Interviewer: The target is antibiotic biosynthesis monooxygenase from Alphaproteobacteria.

Target sequence: MTLKIIVMIETKPGQRAACVEALKRLFDRLSVNPDSLNTKVLLGVDDTGVALVEEWNMTPDAFGRFMANDPAYATFEIEAGAMIAARHVLLSAGEPTWQHQG

Starting nanobody, numbered sequentially: DVQLVESGGGLVQPGGSLRLSCAASGDIYEIINMGWYRQAPGKQRELVATILRSGITGYADSVKGRFTISRDNAKNTVYLQMNSLRPEDTAVYYCNAFVLRRDYSAYDYWGQGTLVTVSS

Predicted structure:
């Protein structure tokens, strides 16, 4: 089952580039896990917005436990926690309910 | 929603110790990590220490060997034992938690802050 994850981050002014570099390092560390399938990092049209679109081969419960236990997330908090003004993660319940084929 | 309540701040002499506590309550499915940040007057807020549910910890270099973070998962509470305090540790200390709520959304939550003053 593919879990879709949307992450919305607002950085502090002037810290977006550094936060993106920390995110790249986070996902480099996570990429050894075969359940990490795909991650895209998107910049907002503003100066502080960052979005992640992630796909994982996990249930929502397993992913919550994974985040709570994997050292890569502790490292990310050390590197970038102070750069973040707000952060929101949404876990999707599987395949799209609807999509348009273009 | 989720609330964080800090306690344990105060005035202490250089070389002294304090223990901060922070309890989380509310719409909690899982607390992914908890931590402490601090902000001194005129400075940016900085990470002090973080701890995962598993007990894996991280510390800022400036506090390694002097501060110890711990958590009681049954009480949703994080502690910061601060030893060998220095005047430069003077700051408002903020509890932070990254919380997965019962609807599987996750947010950062912050406490109100507790003042630690290290002065002779």
């Amino acid at each position: 089952m593919t879990l879709k994850i949307i992450v919305m981050i607002e950085t502090k002014p002037g810290q977006r580039a550094a936060c993106v570099e920390a995110l790249k390092r986070l996902f480099d560390r996570l990429s050894v896990n075969p359940d990490s399938l795909n991650t895209k990092v998107l910049l907002g049209v503003d100066d502080t917005g960052v979005a992640l679109v992630e796909e994982w081969n996990m249930t929502p419960d397993a992913f919550g436990r994974f985040m709570a236990n994997d050292p890569a997330y502790a490292t990310f908090e050390i590197e970038a926690g102070a750069m973040i003004a707000a952060r929101h993660v949404l876990l999707s319940a599987g395949e799209p309910t609807w999509q348009h084929q273009g | 929603d989720v609330q964080l309540v800090e306690s344990g701040g105060g005035l202490v002499q250089p070389g002294g110790s304090l223990r901060l506590s922070c309890a989380a309550s509310g719409d909690i499915y899982e607390i992914i990590n908890m931590g402490w940040y601090r902000q001194a007057p005129g400075k940016q807020r900085e990470l002090v220490a973080t701890i995962l549910r598993s007990g894996i910890t991280g510390y800022a270099d400036s506090v390694k060997g002097r501060f110890t973070i711990s958590r009681d998962n049954a009480k949703n509470t994080v502690y910061l034992q601060m030893n060998s305090l220095r005047p430069e540790d003077t700051a408002v200390y903020y509890c932070n938690a990254f919380v997965l709520r019962r609807d599987y959304s996750a947010y950062d939550y912050w406490g109100q802050g507790t003042l630690v003053t290290v002065s002779s």

Designer: All structures and binding outcomes here are computed predictions, not measurements.

Interviewer: Would N33->R in CDR1 make the binder better?

Designer: Probably, yes. N33 only grazes the target's E77, whereas the longer, positive arginine forms a salt bridge with it, apparently outweighing the like charge of the target's nearby R87. The binder's Y37 also gains a hydrogen bond to E77. R33 stays.

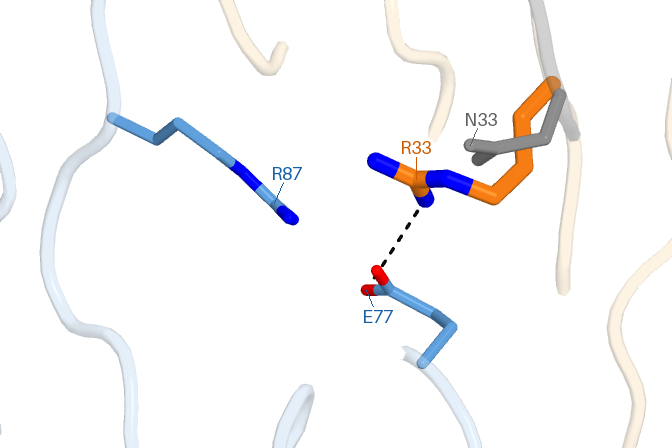
N33->R near the target's E77 and R87, with the old side chain gray, the new one orange and target residues blue. Each close-up shows one of several predicted models, with close polar atoms joined by dashes; the discussion ignores those that don't recur across predictions.

Interviewer: Would you expect D108->P in CDR3 to destabilise the complex?

Designer: Yes, probably severely. D108 forms a salt bridge with the target's R87. Proline cannot supply that charge and constrains the backbone, and no reliable binding arrangement emerges.

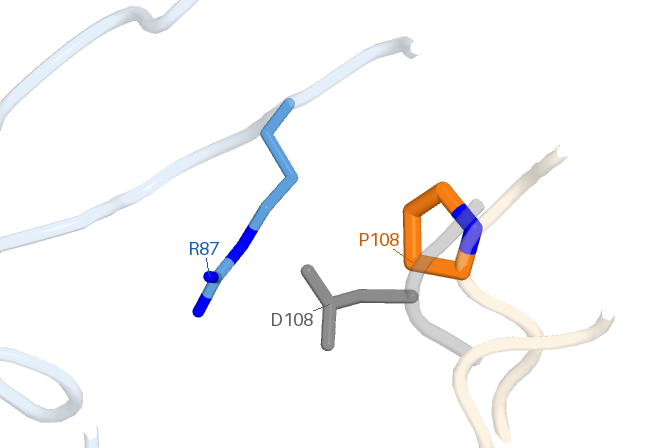
D108->P near the target's R87.

Interviewer: Would L52->K in CDR2 bind better or worse than the best design so far?

Designer: Much worse, by prediction. L52 rests against the target's A68, N69 and A74. With lysine the binder cannot be placed confidently, perhaps because this largely nonpolar patch accommodates charge poorly.

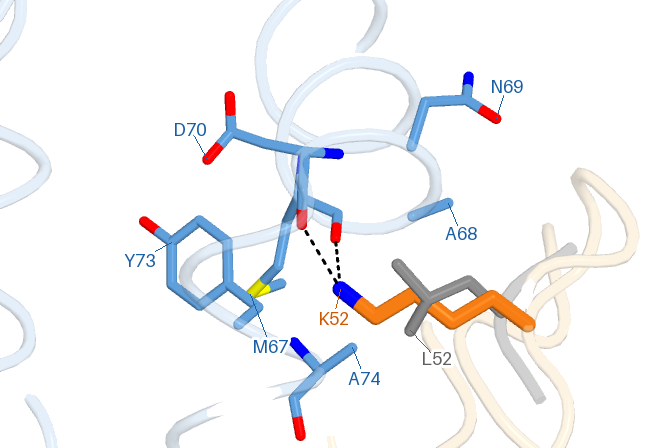
L52->K near the target's A68, N69 and A74.

Interviewer: Does the L52->E variant bind more tightly?

Designer: No, it is predicted to bind far less tightly. Glutamate keeps only the target's A74, and the binder's S54 loses its backbone hydrogen bond to the target's A68. Neither charge seems welcome.

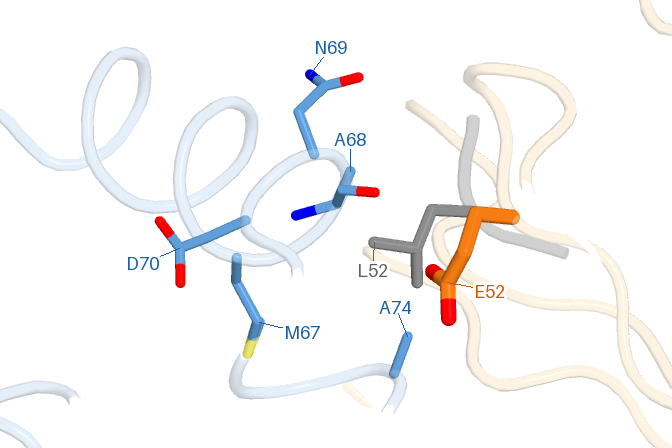
L52->E near the target's A68, N69 and A74.

Interviewer: Would L52->W improve the binder?

Designer: Probably not; it looks far worse, with no dependable model of the complex. Tryptophan is hydrophobic, but may be too bulky for leucine's space.

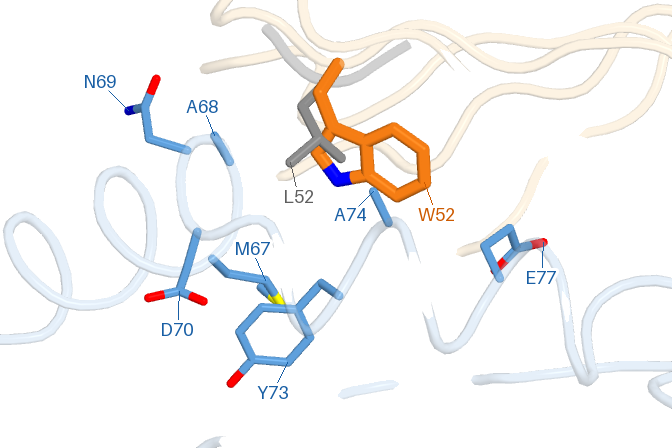
L52->W near the target's A68, Y73 and A74.

Interviewer: Would you expect L52->I to destabilise the complex?

Designer: Yes, it likely does. Isoleucine keeps the target's N69 and A74 but loses A68, as do the hydrogen bonds from the binder's S54. It is leucine's size but branches closer to the backbone, so shape seems to matter.

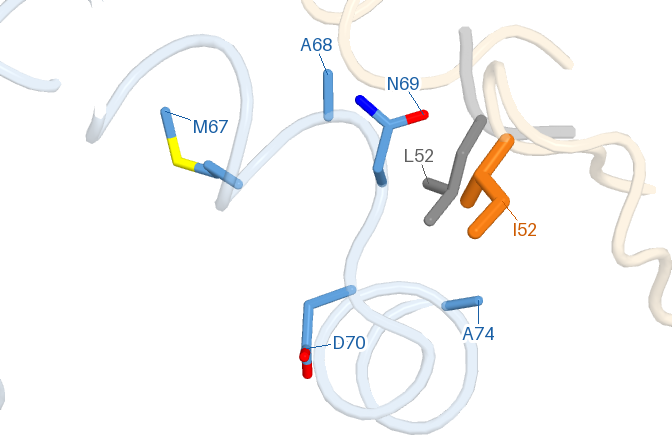
L52->I near the target's A68, N69 and A74.

Interviewer: Would L52->P bind better or worse?

Designer: Worse, in the prediction. The short ring reaches only the target's A74, and the binder's Y37, L47 and T50 lose interactions with the target's E77, suggesting a wider disturbance. Leucine remains.

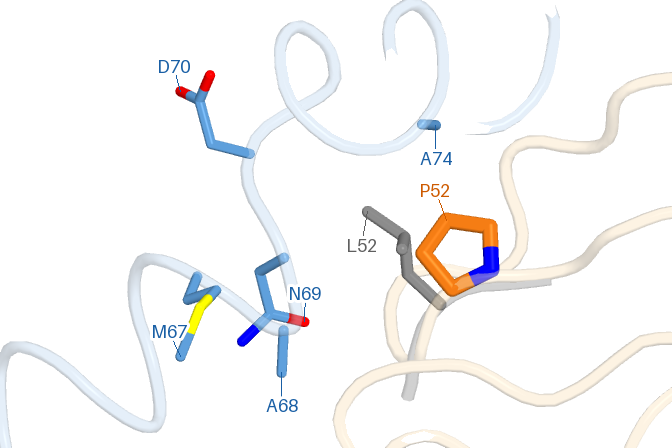
L52->P near the target's A68, N69 and A74.

Interviewer: Does F98->S in CDR3 tighten binding?

Designer: No, predicted binding is far weaker. The phenylalanine ring lies against V89 on a target strand. Small, polar serine presumably leaves that hydrophobic surface uncovered, and the binder's position becomes uncertain.

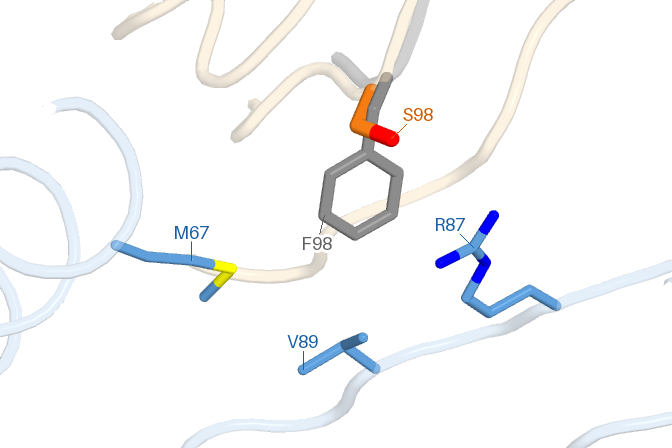
F98->S near the target's M67, R87 and V89.

Interviewer: Would D108->W make the binder better?

Designer: Probably not; it looks much worse and yields no trustworthy complex. Tryptophan removes a negative charge near the target's E77, but also the partner for its R87, while adding bulk.

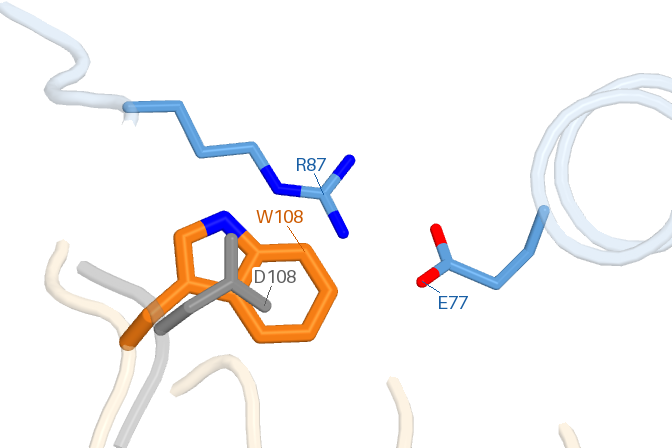
D108->W near the target's E77 and R87.

Interviewer: Would you expect S105->T in CDR3 to destabilise the complex?

Designer: No, the complex is likely stabilised. Serine brushes the target's H88 and V89, and threonine also brushes L90. Such faint contacts hardly explain the gain, though threonine's liking for extended backbones might help. T105 carries forward.

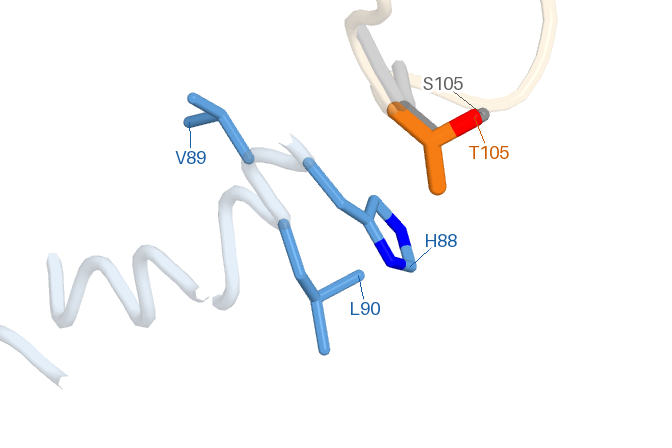
S105->T near the target's H88, V89 and L90.

Interviewer: Would E30->L and I32->P in CDR1, together with Y107->S in CDR3, bind better or worse than the best design so far?

Designer: Better, as modelled. L30 settles against the target's G64 and R65, which glutamate only skimmed. P32 keeps isoleucine's contacts with the target's M67 and A68. S107 gives up tyrosine's hydrogen bond and close contact with the target's H88. Elsewhere, the binder's R53 gains a backbone hydrogen bond to A68, while its Y104 loses a hydrogen bond to the target's D61. All three mutations stay, and none can be credited alone.

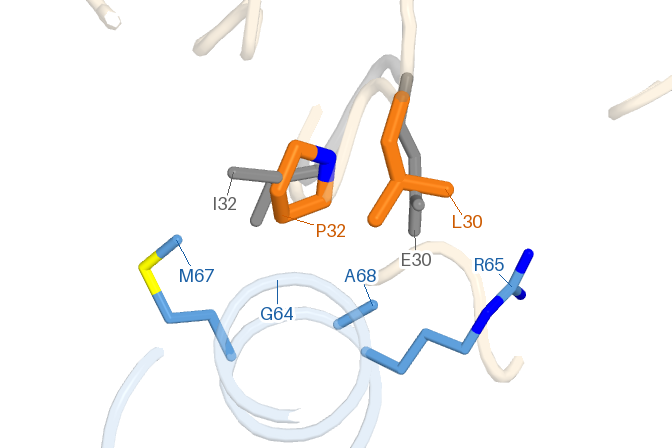
E30->L and I32->P near the target's G64, R65, M67 and A68.

Interviewer: Does D108->Q give tighter binding?

Designer: No, it is expected to bind far less tightly. Glutamine touches the target's R87 and hydrogen-bonds with it, but the salt bridge is gone. Every replacement tried here removes the negative charge, which suggests that hydrogen bonds cannot substitute for it.

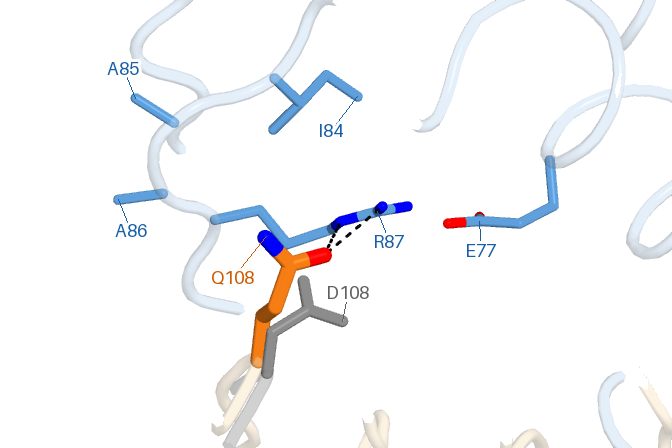
D108->Q near the target's E77 and R87.

Interviewer: Would Y104->P in CDR3 improve the binder?

Designer: Probably not; it looks worse. The backbone hydrogen bond to the target's L91 survives, but tyrosine's contacts with the target's P60 and L91 disappear. The large side chain seems to contribute beyond the backbone pairing.

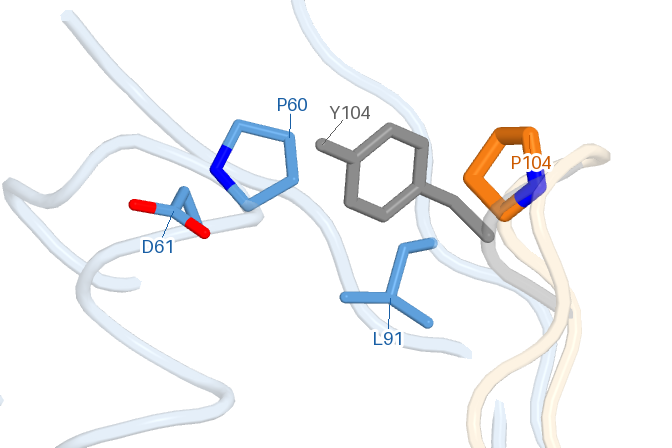
Y104->P near the target's P60, D61 and L91.

Interviewer: Would you expect L100->D in CDR3 to destabilise the complex?

Designer: Yes, that is the prediction. Leucine only skims the target's G64, and aspartate skims G64 and M67, so direct contacts explain little. Charge beside nonpolar surface may be costly, and the binder's R53 loses its backbone bond to the target's A68.

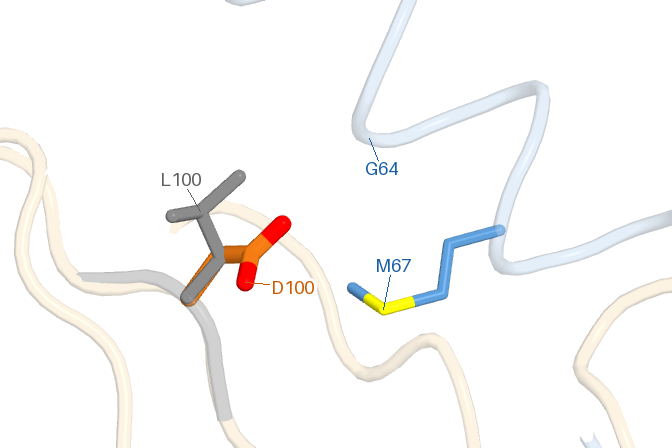
L100->D near the target's G64 and M67.

Interviewer: Would Y29->R in CDR1 bind better or worse?

Designer: Better, by prediction. Tyrosine's hydrogen bond to the target's D61 becomes a salt bridge, plausibly a better match for an acidic residue. The binder's Y104 also regains its hydrogen bond to D61, although L30 loses the target's R65. R29 is kept.

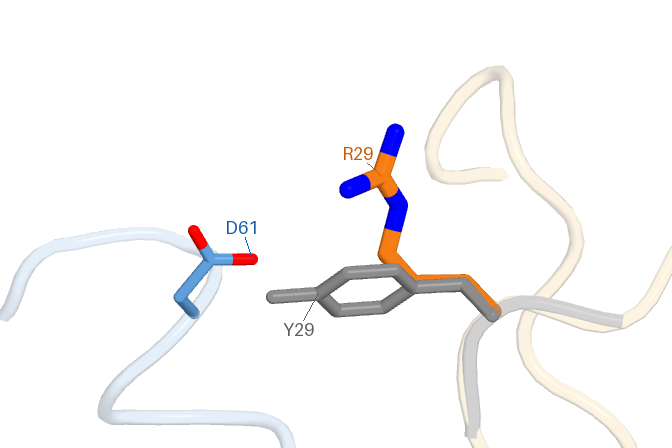
Y29->R near the target's D61.

Interviewer: In this background, does L52->I bind more tightly than the best design so far?

Designer: No, predicted binding is far weaker. This time isoleucine retains the target's A68, N69 and A74 and adds D70, so lost coverage cannot explain it. As before, the binder's S54 loses its side-chain hydrogen bond to A68's backbone, hinting that the branching disturbs the loop.

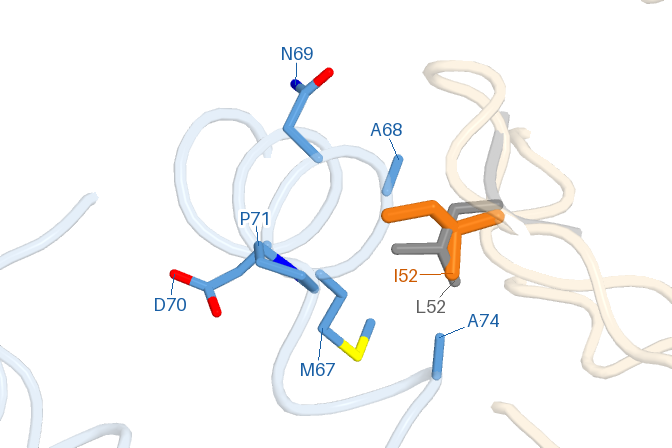
L52->I near the target's A68, N69, D70 and A74.

Interviewer: Would F98->Y make the binder better?

Designer: Probably not; it looks far worse. Phenylalanine now contacts the target's M67, R87 and V89, and tyrosine loses R87. The added hydroxyl finds no hydrogen bond on the target, so it may be burying polarity without compensation.

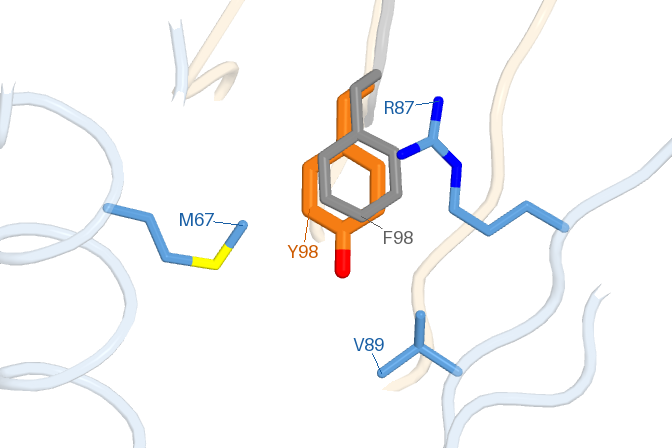
F98->Y near the target's M67, R87 and V89.

Interviewer: Which design comes out best?

Designer: The one carrying Y29->R, E30->L, I32->P, N33->R, S105->T and Y107->S. It is predicted to bind far better than the start, with a confidently modelled interface.

Final sequence: DVQLVESGGGLVQPGGSLRLSCAASGDIRLIPRMGWYRQAPGKQRELVATILRSGITGYADSVKGRFTISRDNAKNTVYLQMNSLRPEDTAVYYCNAFVLRRDYTASDYWGQGTLVTVSS

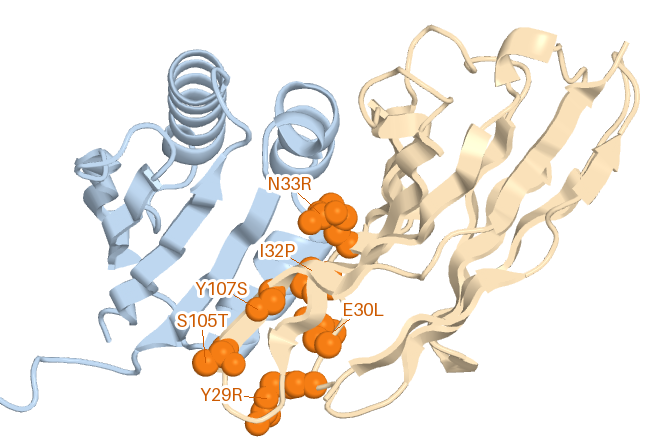
The final complex, with the target pale blue, the binder pale orange and side chains that differ from the start as orange spheres.

Interviewer: What does this target want from a binder?

Designer: The predictions favor complementary charges around closely fitted nonpolar contacts. Arginines at binder positions 29 and 33 pair with the target's D61 and E77, and aspartate at 108 pairs with its R87.

On the helical surface, they favor the binder's L52 against the target's A68, N69 and A74, with S54 hydrogen-bonding alongside. On the strand, they favor the binder's F98 over the target's V89, while Y104 and A106 make backbone hydrogen bonds to the target's L91 and V89. The binder's T105 is preferred to serine, and L30, P32 and S107 are supported only as a set.

They argue against neutralising binder position 108, putting aspartate at 100, swapping the aromatic ring at 104 for proline, or changing charge, size or shape at 52. Even conservative swaps, isoleucine at 52 or tyrosine at 98, are predicted to weaken binding.